How does a small helical protein cover a surface that is partly oily and partly charged? It has to bury nonpolar side chains without leaving charged groups stranded away from water. The site here, made of strands and loops on a TfoX N-terminal domain-containing protein, poses that problem.

Target sequence: MHSDPGLVARVRDHIGRTRGVSEKVMFGGVAFFLDGNIVAGVWHEDLIARLGPAAADALDEPHVRPFDITGRPMTNWVMVDPDGIDTQRQLADWLGRALAFVGTLPAKPLKPRRS

Starting binder: SDEAEELIEELYLQVMFARGSSNIKDKKELLKVLEDYLKETDDPEVRKEIKKLIKLLKKHMKKEEENQ

Predicted complex (target, then binder):
Amino acid sequence: MHSDPGLVARVRDHIGRTRGVSEKVMFGGVAFFLDGNIVAGVWHEDLIARLGPAAADALDEPHVRPFDITGRPMTNWVMVDPDGIDTQRQLADWLGRALAFVGTLPAKPLKPRRS
Amino acid sequence: SDEAEELIEELYLQVMFARGSSNIKDKKELLKVLEDYLKETDDPEVRKEIKKLIKLLKKHMKKEEENQ
């Protein structure tokens, strides 16, 4: 497993009962969705947070890194180190920011089943 | 389009997870998923990004084989 199960459980505890939030295991990692839009993920002990345009300013905060996948900058996203999510208040703050942004996006329909 | 961008973001996240996996089945399953998406989409930008991800995943898998 590539997502720390302790951090996954903490994220689930904070947002898993929010209406429209779902959790998906994706190839050994864990991502969370709000109404079909990815809102957060867990990679090892790091939080991946989708902040939209606010991500640029968040990079000036301590323990925050650019989220870059193989040279593709994910400019609306950040990674937050364990020291930035050590307390429940820190984690709740990052998740709250991500939910606030993703909640402004149009809900995505459930994927159509093709048969 | 917004749908195309969302698909690309999801696929990038899946590639990151698969690259971190020690299970070769995860990598091979994702490679098949990417190849299937490439066959099903006509959008040139989506096709470009999927081809890039396929190359990156294959390169990663080959590097792991050499380090065995």

The starting binder presents its first helix to the site, with the second helix touching target F27 and the third reaching target T70 and R72. Each design is compared with the parent sequence, the best one so far. All structures and effects on binding are computational judgments of a predicted interface, not measurements.

## Design 1: L13K/Q14V/F17M/S22L

The L13K/Q14V/F17M/S22L variant is predicted to bind the target worse, and its placement is uncertain. In the parent, binder L13 rests on target I38 and F67, Q14 on target M26 and F27, and F17 on a patch including target W43. Lysine's charge plausibly suits the oily surroundings of position 13 poorly, but any of the four changes could contribute.

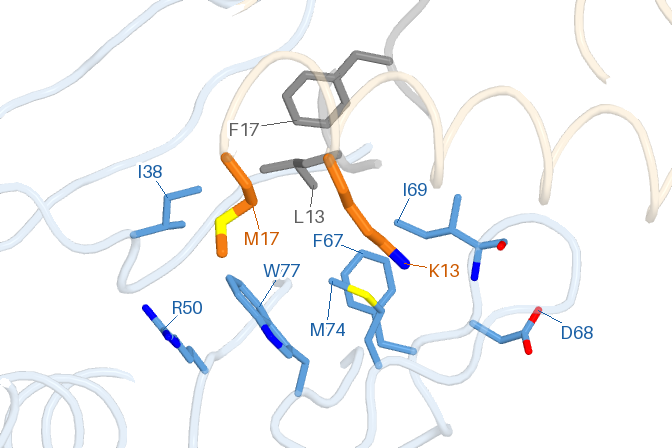
F17M and L13K laid onto the parent's pose near target I38, F67 and W77, with old side chains gray, new ones orange and target residues blue. These views use one predicted model apiece and draw its polar contacts as dashes; the discussion ignores those that don't recur across predictions.

## Design 2: A18L/E29R

The A18L/E29R pair compromises predicted affinity. Binder A18 only grazes target F27, while binder E29 lies against it. The variant has no reliable pose, so crowding around that ring is only a guess.

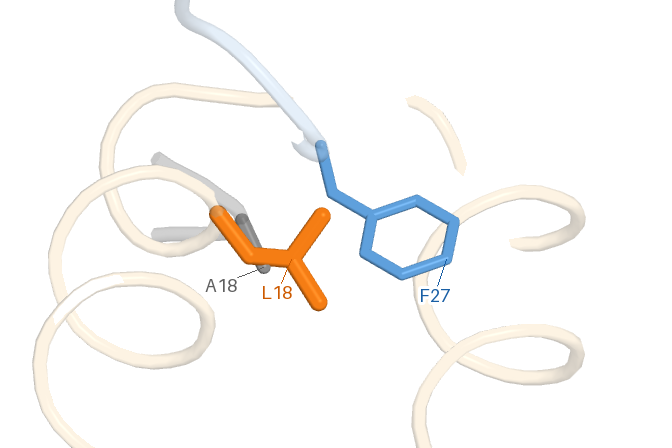
A18L beside target F27.

## Design 3: L13F/M16A

Relative to the parent sequence, L13F/M16A strengthens the modelled association. Binder F13 keeps leucine's contacts with target I38 and F67 and adds M26, A31, I48 and W77. Binder A16 gives up methionine's contacts with target W43 and F67, touching I69 and T70 instead. A likely reading is that the ring fills a hydrophobic pocket while its smaller neighbor lets the helix settle. Both changes carry forward.

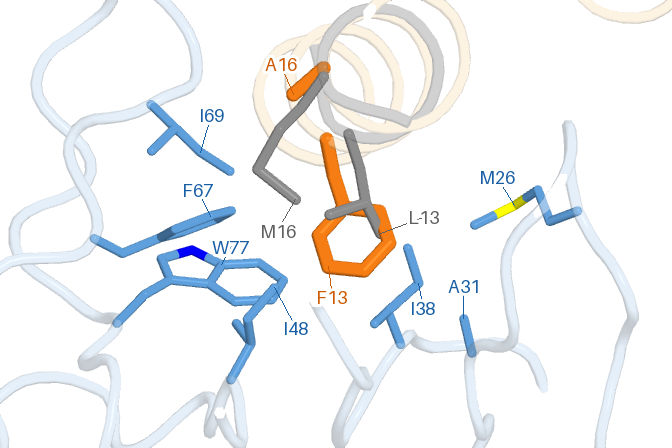
L13F and M16A among target M26, I38, I48, F67, I69 and W77.

## Design 4: E5R/E10A/F13E/A18V

The E5R/E10A/F13E/A18V variant is expected to bind far worse, and the model cannot place it with confidence. The parent's E5 and E10 form salt bridges with target R72 and R50. Both acids are removed, and a carboxylate replaces the pocket-filling F13. Burying that charge would be costly, though its share of the loss is unknown.

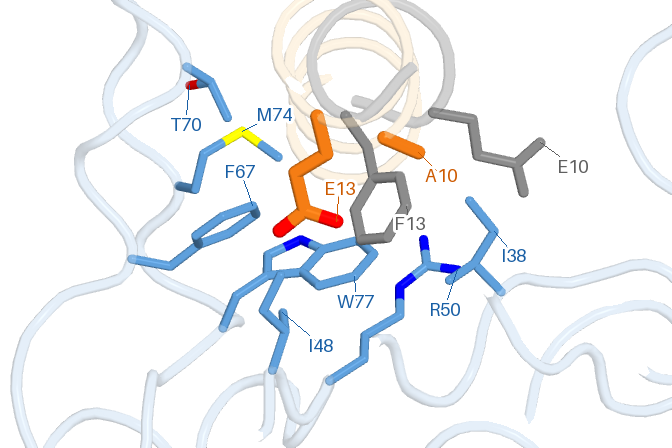
F13E and E10A laid onto the parent's pose near target I38, I48, R50 and F67.

## Design 5: E6K/Y12Q/A16D/E49D

Together, E6K/Y12Q/A16D/E49D sharply reduce predicted affinity, leaving no dependable pose. The parent's Y12 lies on target T70 and R72, and its A16 on target I69 and T70, whereas its E6 and E49 make only glancing contact. Losing the ring and putting a charge beside isoleucine are both plausible causes.

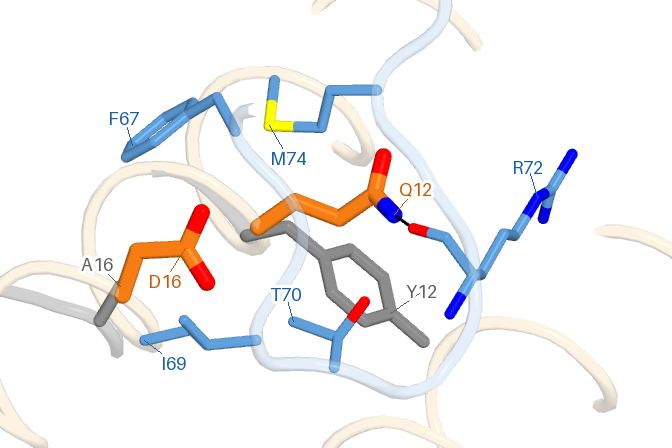
Y12Q and A16D near target I69, T70 and R72.

## Design 6: D26S/Y37L

Compared with the parent, D26S/Y37L weakens the computed association. Binder D26 touches target F27 and hydrogen-bonds to the backbone of target G28; serine holds neither contact. Binder position 37 has no steady contact before or after. The pose shifts and binder L30 also leaves target F27, suggesting that the second helix loses its footing.

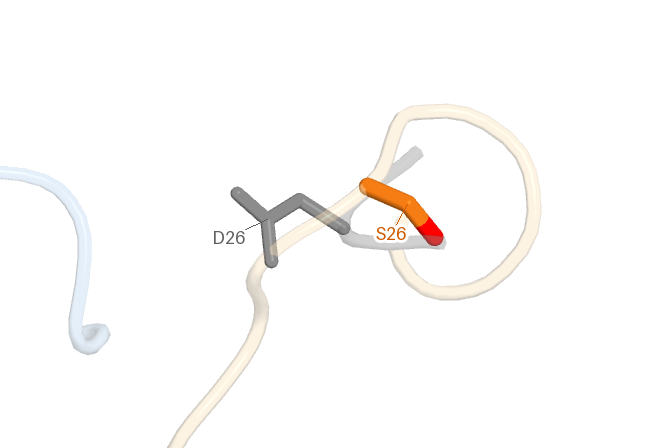
D26S, with the old binder laid onto the new pose and no target residue near enough to draw.

## Design 7: F13M/A16W

With F13M/A16W, predicted binding is far worse and no convincing arrangement emerges. A flexible chain replaces the binder's pocket-filling ring, and a bulky indole replaces the methyl group facing target I69 and T70. Both remain hydrophobic, so shape is the likelier problem.

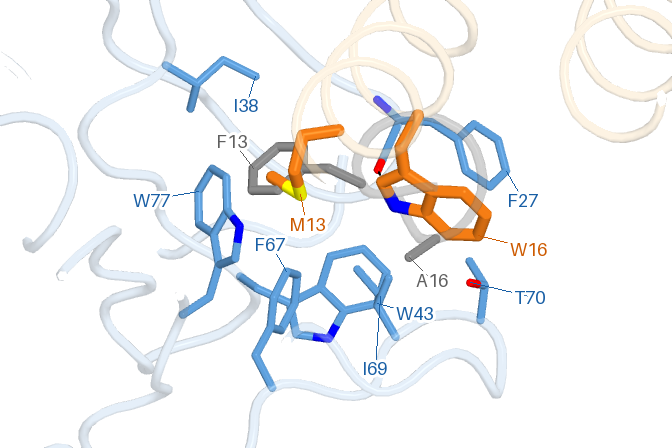
F13M and A16W near target I38, W43, F67, I69 and T70.

## Design 8: F13N/F17T

The F13N/F17T pair severely compromises modelled affinity, and the pose becomes uncertain. The parent's F13 occupies the pocket, and its F17 covers target H2, G29, W43 and I48. Small polar side chains would probably leave much of this surface uncovered.

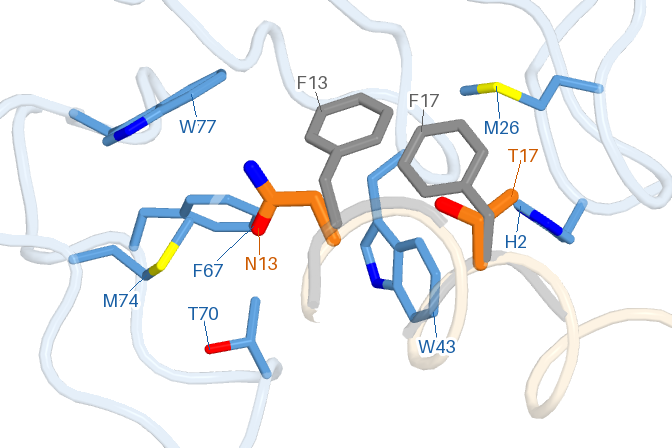
F17T and F13N laid onto the parent's pose near target M26, W43, F67 and W77.

## Design 9: F17M/D26L

Against the parent sequence, F17M/D26L strengthens the predicted association. Binder M17 keeps the backbone hydrogen bond to target H2 and trades contact with target W43 and I48 for V30. Binder L26 loses the hydrogen bond to target G28 but still meets F27, a natural partner for a nonpolar chain. Either change could supply the gain, and both are kept. F17M also appeared in design 1, so a combination can hide an acceptable change.

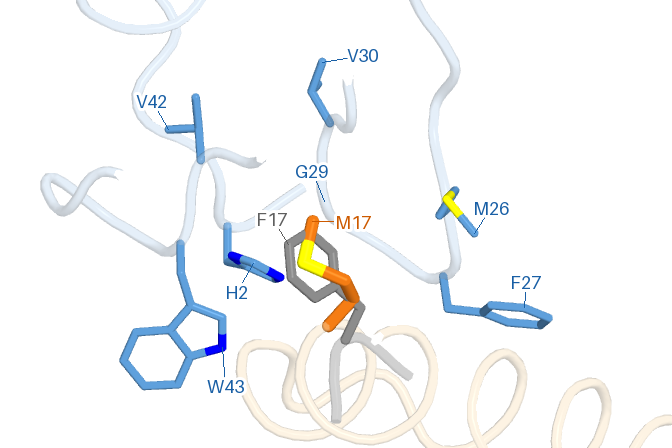
F17M near target H2, G29, V30 and W43.

## Design 10: E10A/Y12V

The E10A/Y12V variant binds far worse in the prediction, with no trustworthy pose. Alanine cannot maintain binder E10's salt bridge with target K108, and valine is probably too short to span target T70, R72 and M74 as binder Y12 does.

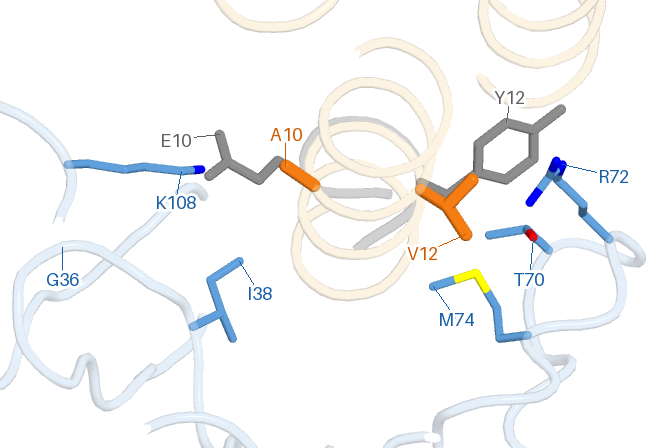
Y12V and E10A near target T70, R72, M74 and K108.

## Design 11: E10D/A16T

The E10D/A16T pair cuts predicted affinity steeply. Binder D10 still pairs with target K108 and adds R50. Binder T16 touches target W43, I69 and T70, but lacks alanine's backbone hydrogen bond to W43, and binder F13 loses target M26. Branched threonine may disturb the helix's seating, although the contacts hardly explain so large a loss.

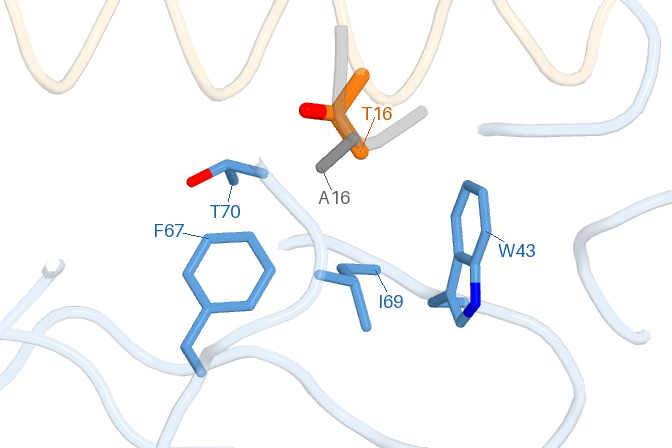
A16T beside target W43, F67, I69 and T70.

## Design 12: Q14E/S21P

Relative to the parent, Q14E/S21P greatly weakens the modelled association, and the binder's position is unresolved. Glutamate puts a charge where neutral binder Q14 meets target M26 and F27. Binder S21 scarcely contacts the target, but proline could distort the loop after the first helix.

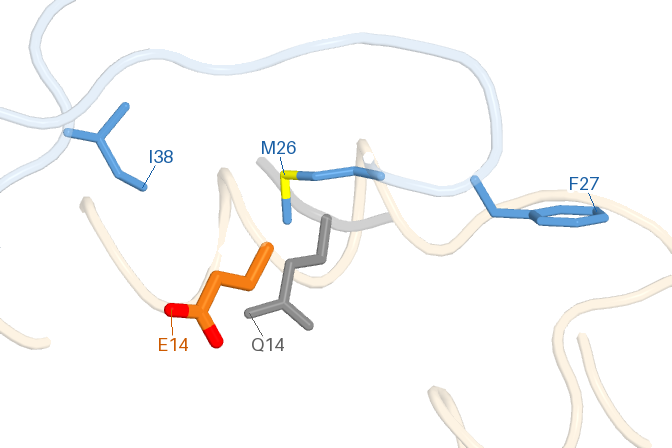
Q14E near target M26, F27 and I38.

## Design 13: M17H/L56T

The M17H/L56T variant is computed to bind far worse. Binder H17 retains target G29 but loses V30 and H2, including the backbone hydrogen bond. Binder T56 loses leucine's contact with target T70, and binder A16's hydrogen bond to target W43 also disappears. The more polar pair seems to loosen the fit in separate places.

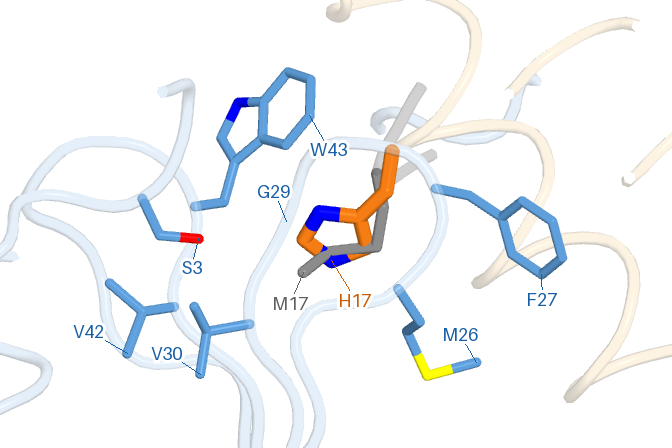
M17H near target G29, V30 and W43.

## Design 14: E9R/L30M

The E9R/L30M pair boosts predicted affinity. Binder E9's salt bridge with target R50 gives way to an encounter between like charges, while binder M30 stays on target F27 as leucine did. Elsewhere, binder Y12 and R19 gain hydrogen bonds to target R72 and the T70 backbone, and binder A18 meets F27. These may outweigh the repulsion, but the contacts at the changed positions do not explain the gain. Both changes enter the parent sequence.

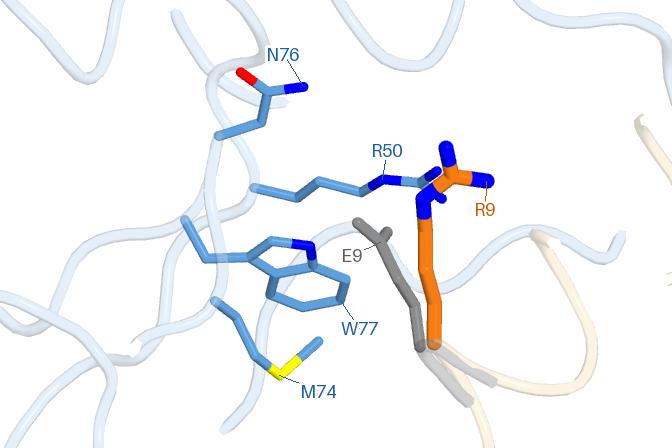
E9R near target R50, M74, N76 and W77.

## Design 15: E6D/K52Y

Compared with the parent, E6D/K52Y leaves the predicted association about the same. Binder Y52 removes a positive charge beside target R72, keeps that contact and hydrogen-bonds to the target's T70 backbone. However, binder D6 loses the salt bridge with target R50, and binder R19 leaves T70. Gains and losses may cancel, and the parent stays unchanged.

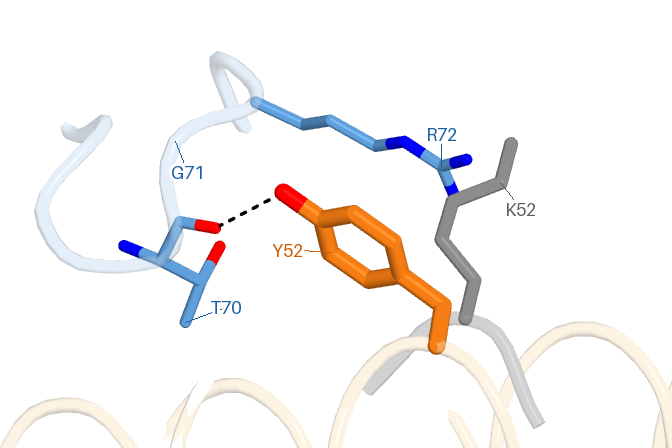
K52Y beside target T70, G71 and R72.

## Design 16: Q14M/E29F

For Q14M/E29F, expected binding is far worse, and the model finds no secure placement. The parent's Q14 and E29 both touch target F27. Nonpolar replacements might seem suitable there, and the known contacts do not explain the loss.

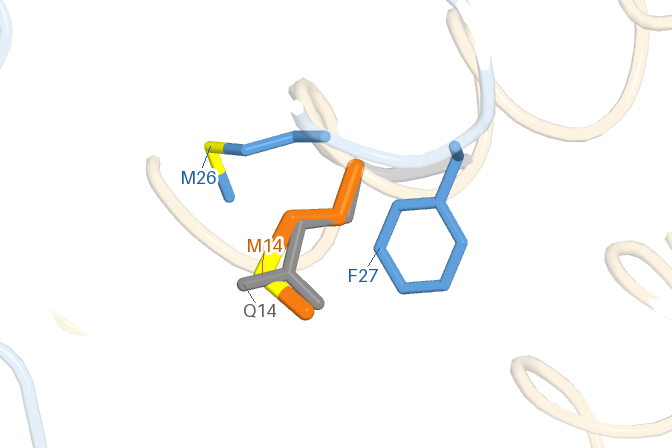
Q14M beside target M26 and F27.

## Design 17: R9K/L26Y

The R9K/L26Y pair heavily compromises computed affinity. Binder K9 remains a like charge near target R50, and binder Y26 keeps target F27 while adding G28. Binder R19 and K52 lose contact with target T70 and R72, respectively. The larger ring may tilt the binder, but these modest differences leave the size of the drop unexplained.

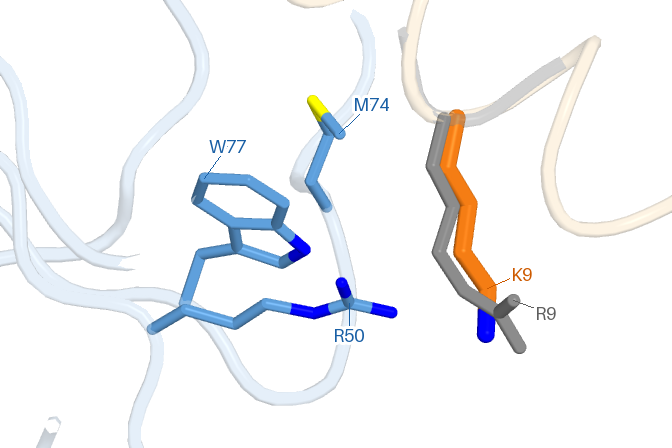
R9K near target R50, M74 and W77.

## Design 18: F13L/M17F

Relative to the parent sequence, F13L/M17F greatly weakens the predicted association and leaves the pose in doubt. Leucine probably underfills binder F13's pocket, and a rigid ring replaces binder M17 beside target G29. Both are starting residues, but they originally flanked binder M16, so their suitability appears to depend on the rest of the sequence.

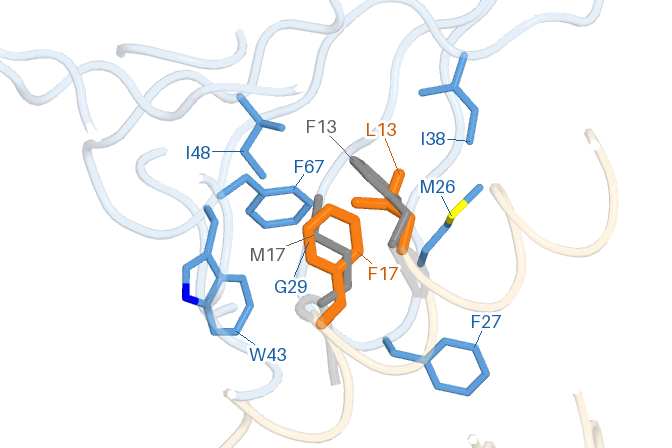
M17F and F13L near target M26, G29, I38, W43, I48 and F67.

## Design 19: E6D/R9E/K52Y/L56A

The E6D/R9E/K52Y/L56A variant is predicted to bind better. Binder E9 turns repulsion from target R50 into a salt bridge, touches target M74 and hydrogen-bonds to N76 and W77. Binder D6 pairs with both target R50 and K108. Binder Y52 hydrogen-bonds to the target's T70 backbone, while binder A56 withdraws from target R72 and just brushes T70. Since E6D/K52Y alone made little difference, the gain seems to need R9E, L56A or both. All four are kept.

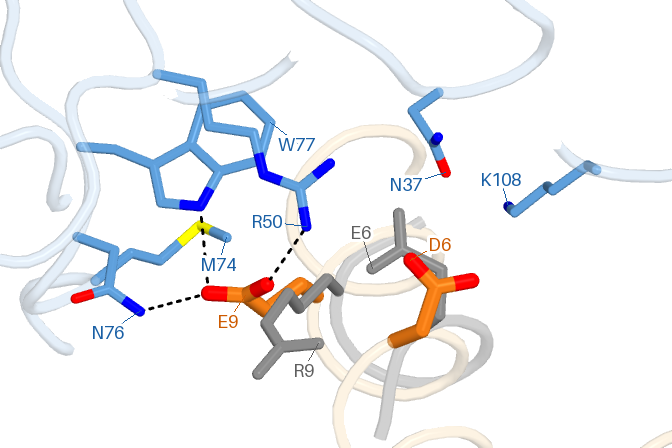
R9E and E6D near target R50, N76, W77 and K108.

## The resulting binder and its site

Design 19 is the best overall, with a confidently modelled interface and far better predicted binding than the start.

Final binder: SDEAEDLIEELYFQVAMARGSSNIKLKKEMLKVLEDYLKETDDPEVRKEIKYLIKALKKHMKKEEENQ

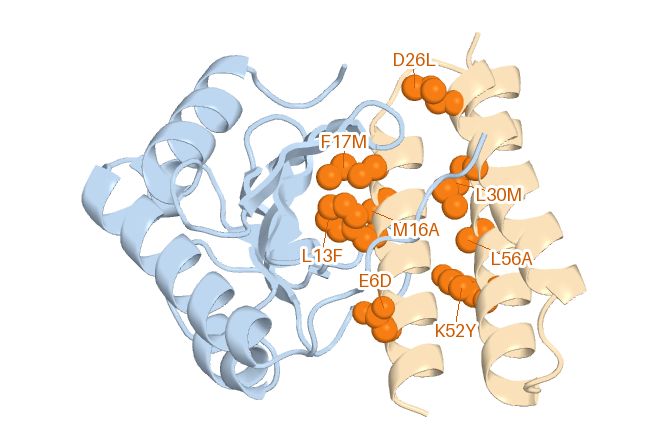
The final complex, with the target pale blue, the binder pale orange and side chains that differ from the start as orange spheres.

Changes always came in groups, so preferences at single positions are inferences. The predictions favor a first helix anchored by phenylalanine at binder position 13, in the pocket formed by target M26, A31, I38, I48, F67 and W77. Beside it they favor a small alanine at 16, a flexible methionine at 17, neutral glutamine at 14, and tyrosine at 12 across target T70, R72 and M74.

Around this core, the favored binder offers acids at 6, 9 and 10 to target R50 and K108, although arginine at 9 is tolerated in one background. Its nonpolar L26 and M30 meet target F27, and its E49 and Y52 engage target R72.

The predictions argue against combinations that put polar or charged groups at binder position 13, shrink the ring at 12 or 13, enlarge A16, or place a polar side chain at 17. They also caution against adding bulk around target F27 simply because it is hydrophobic.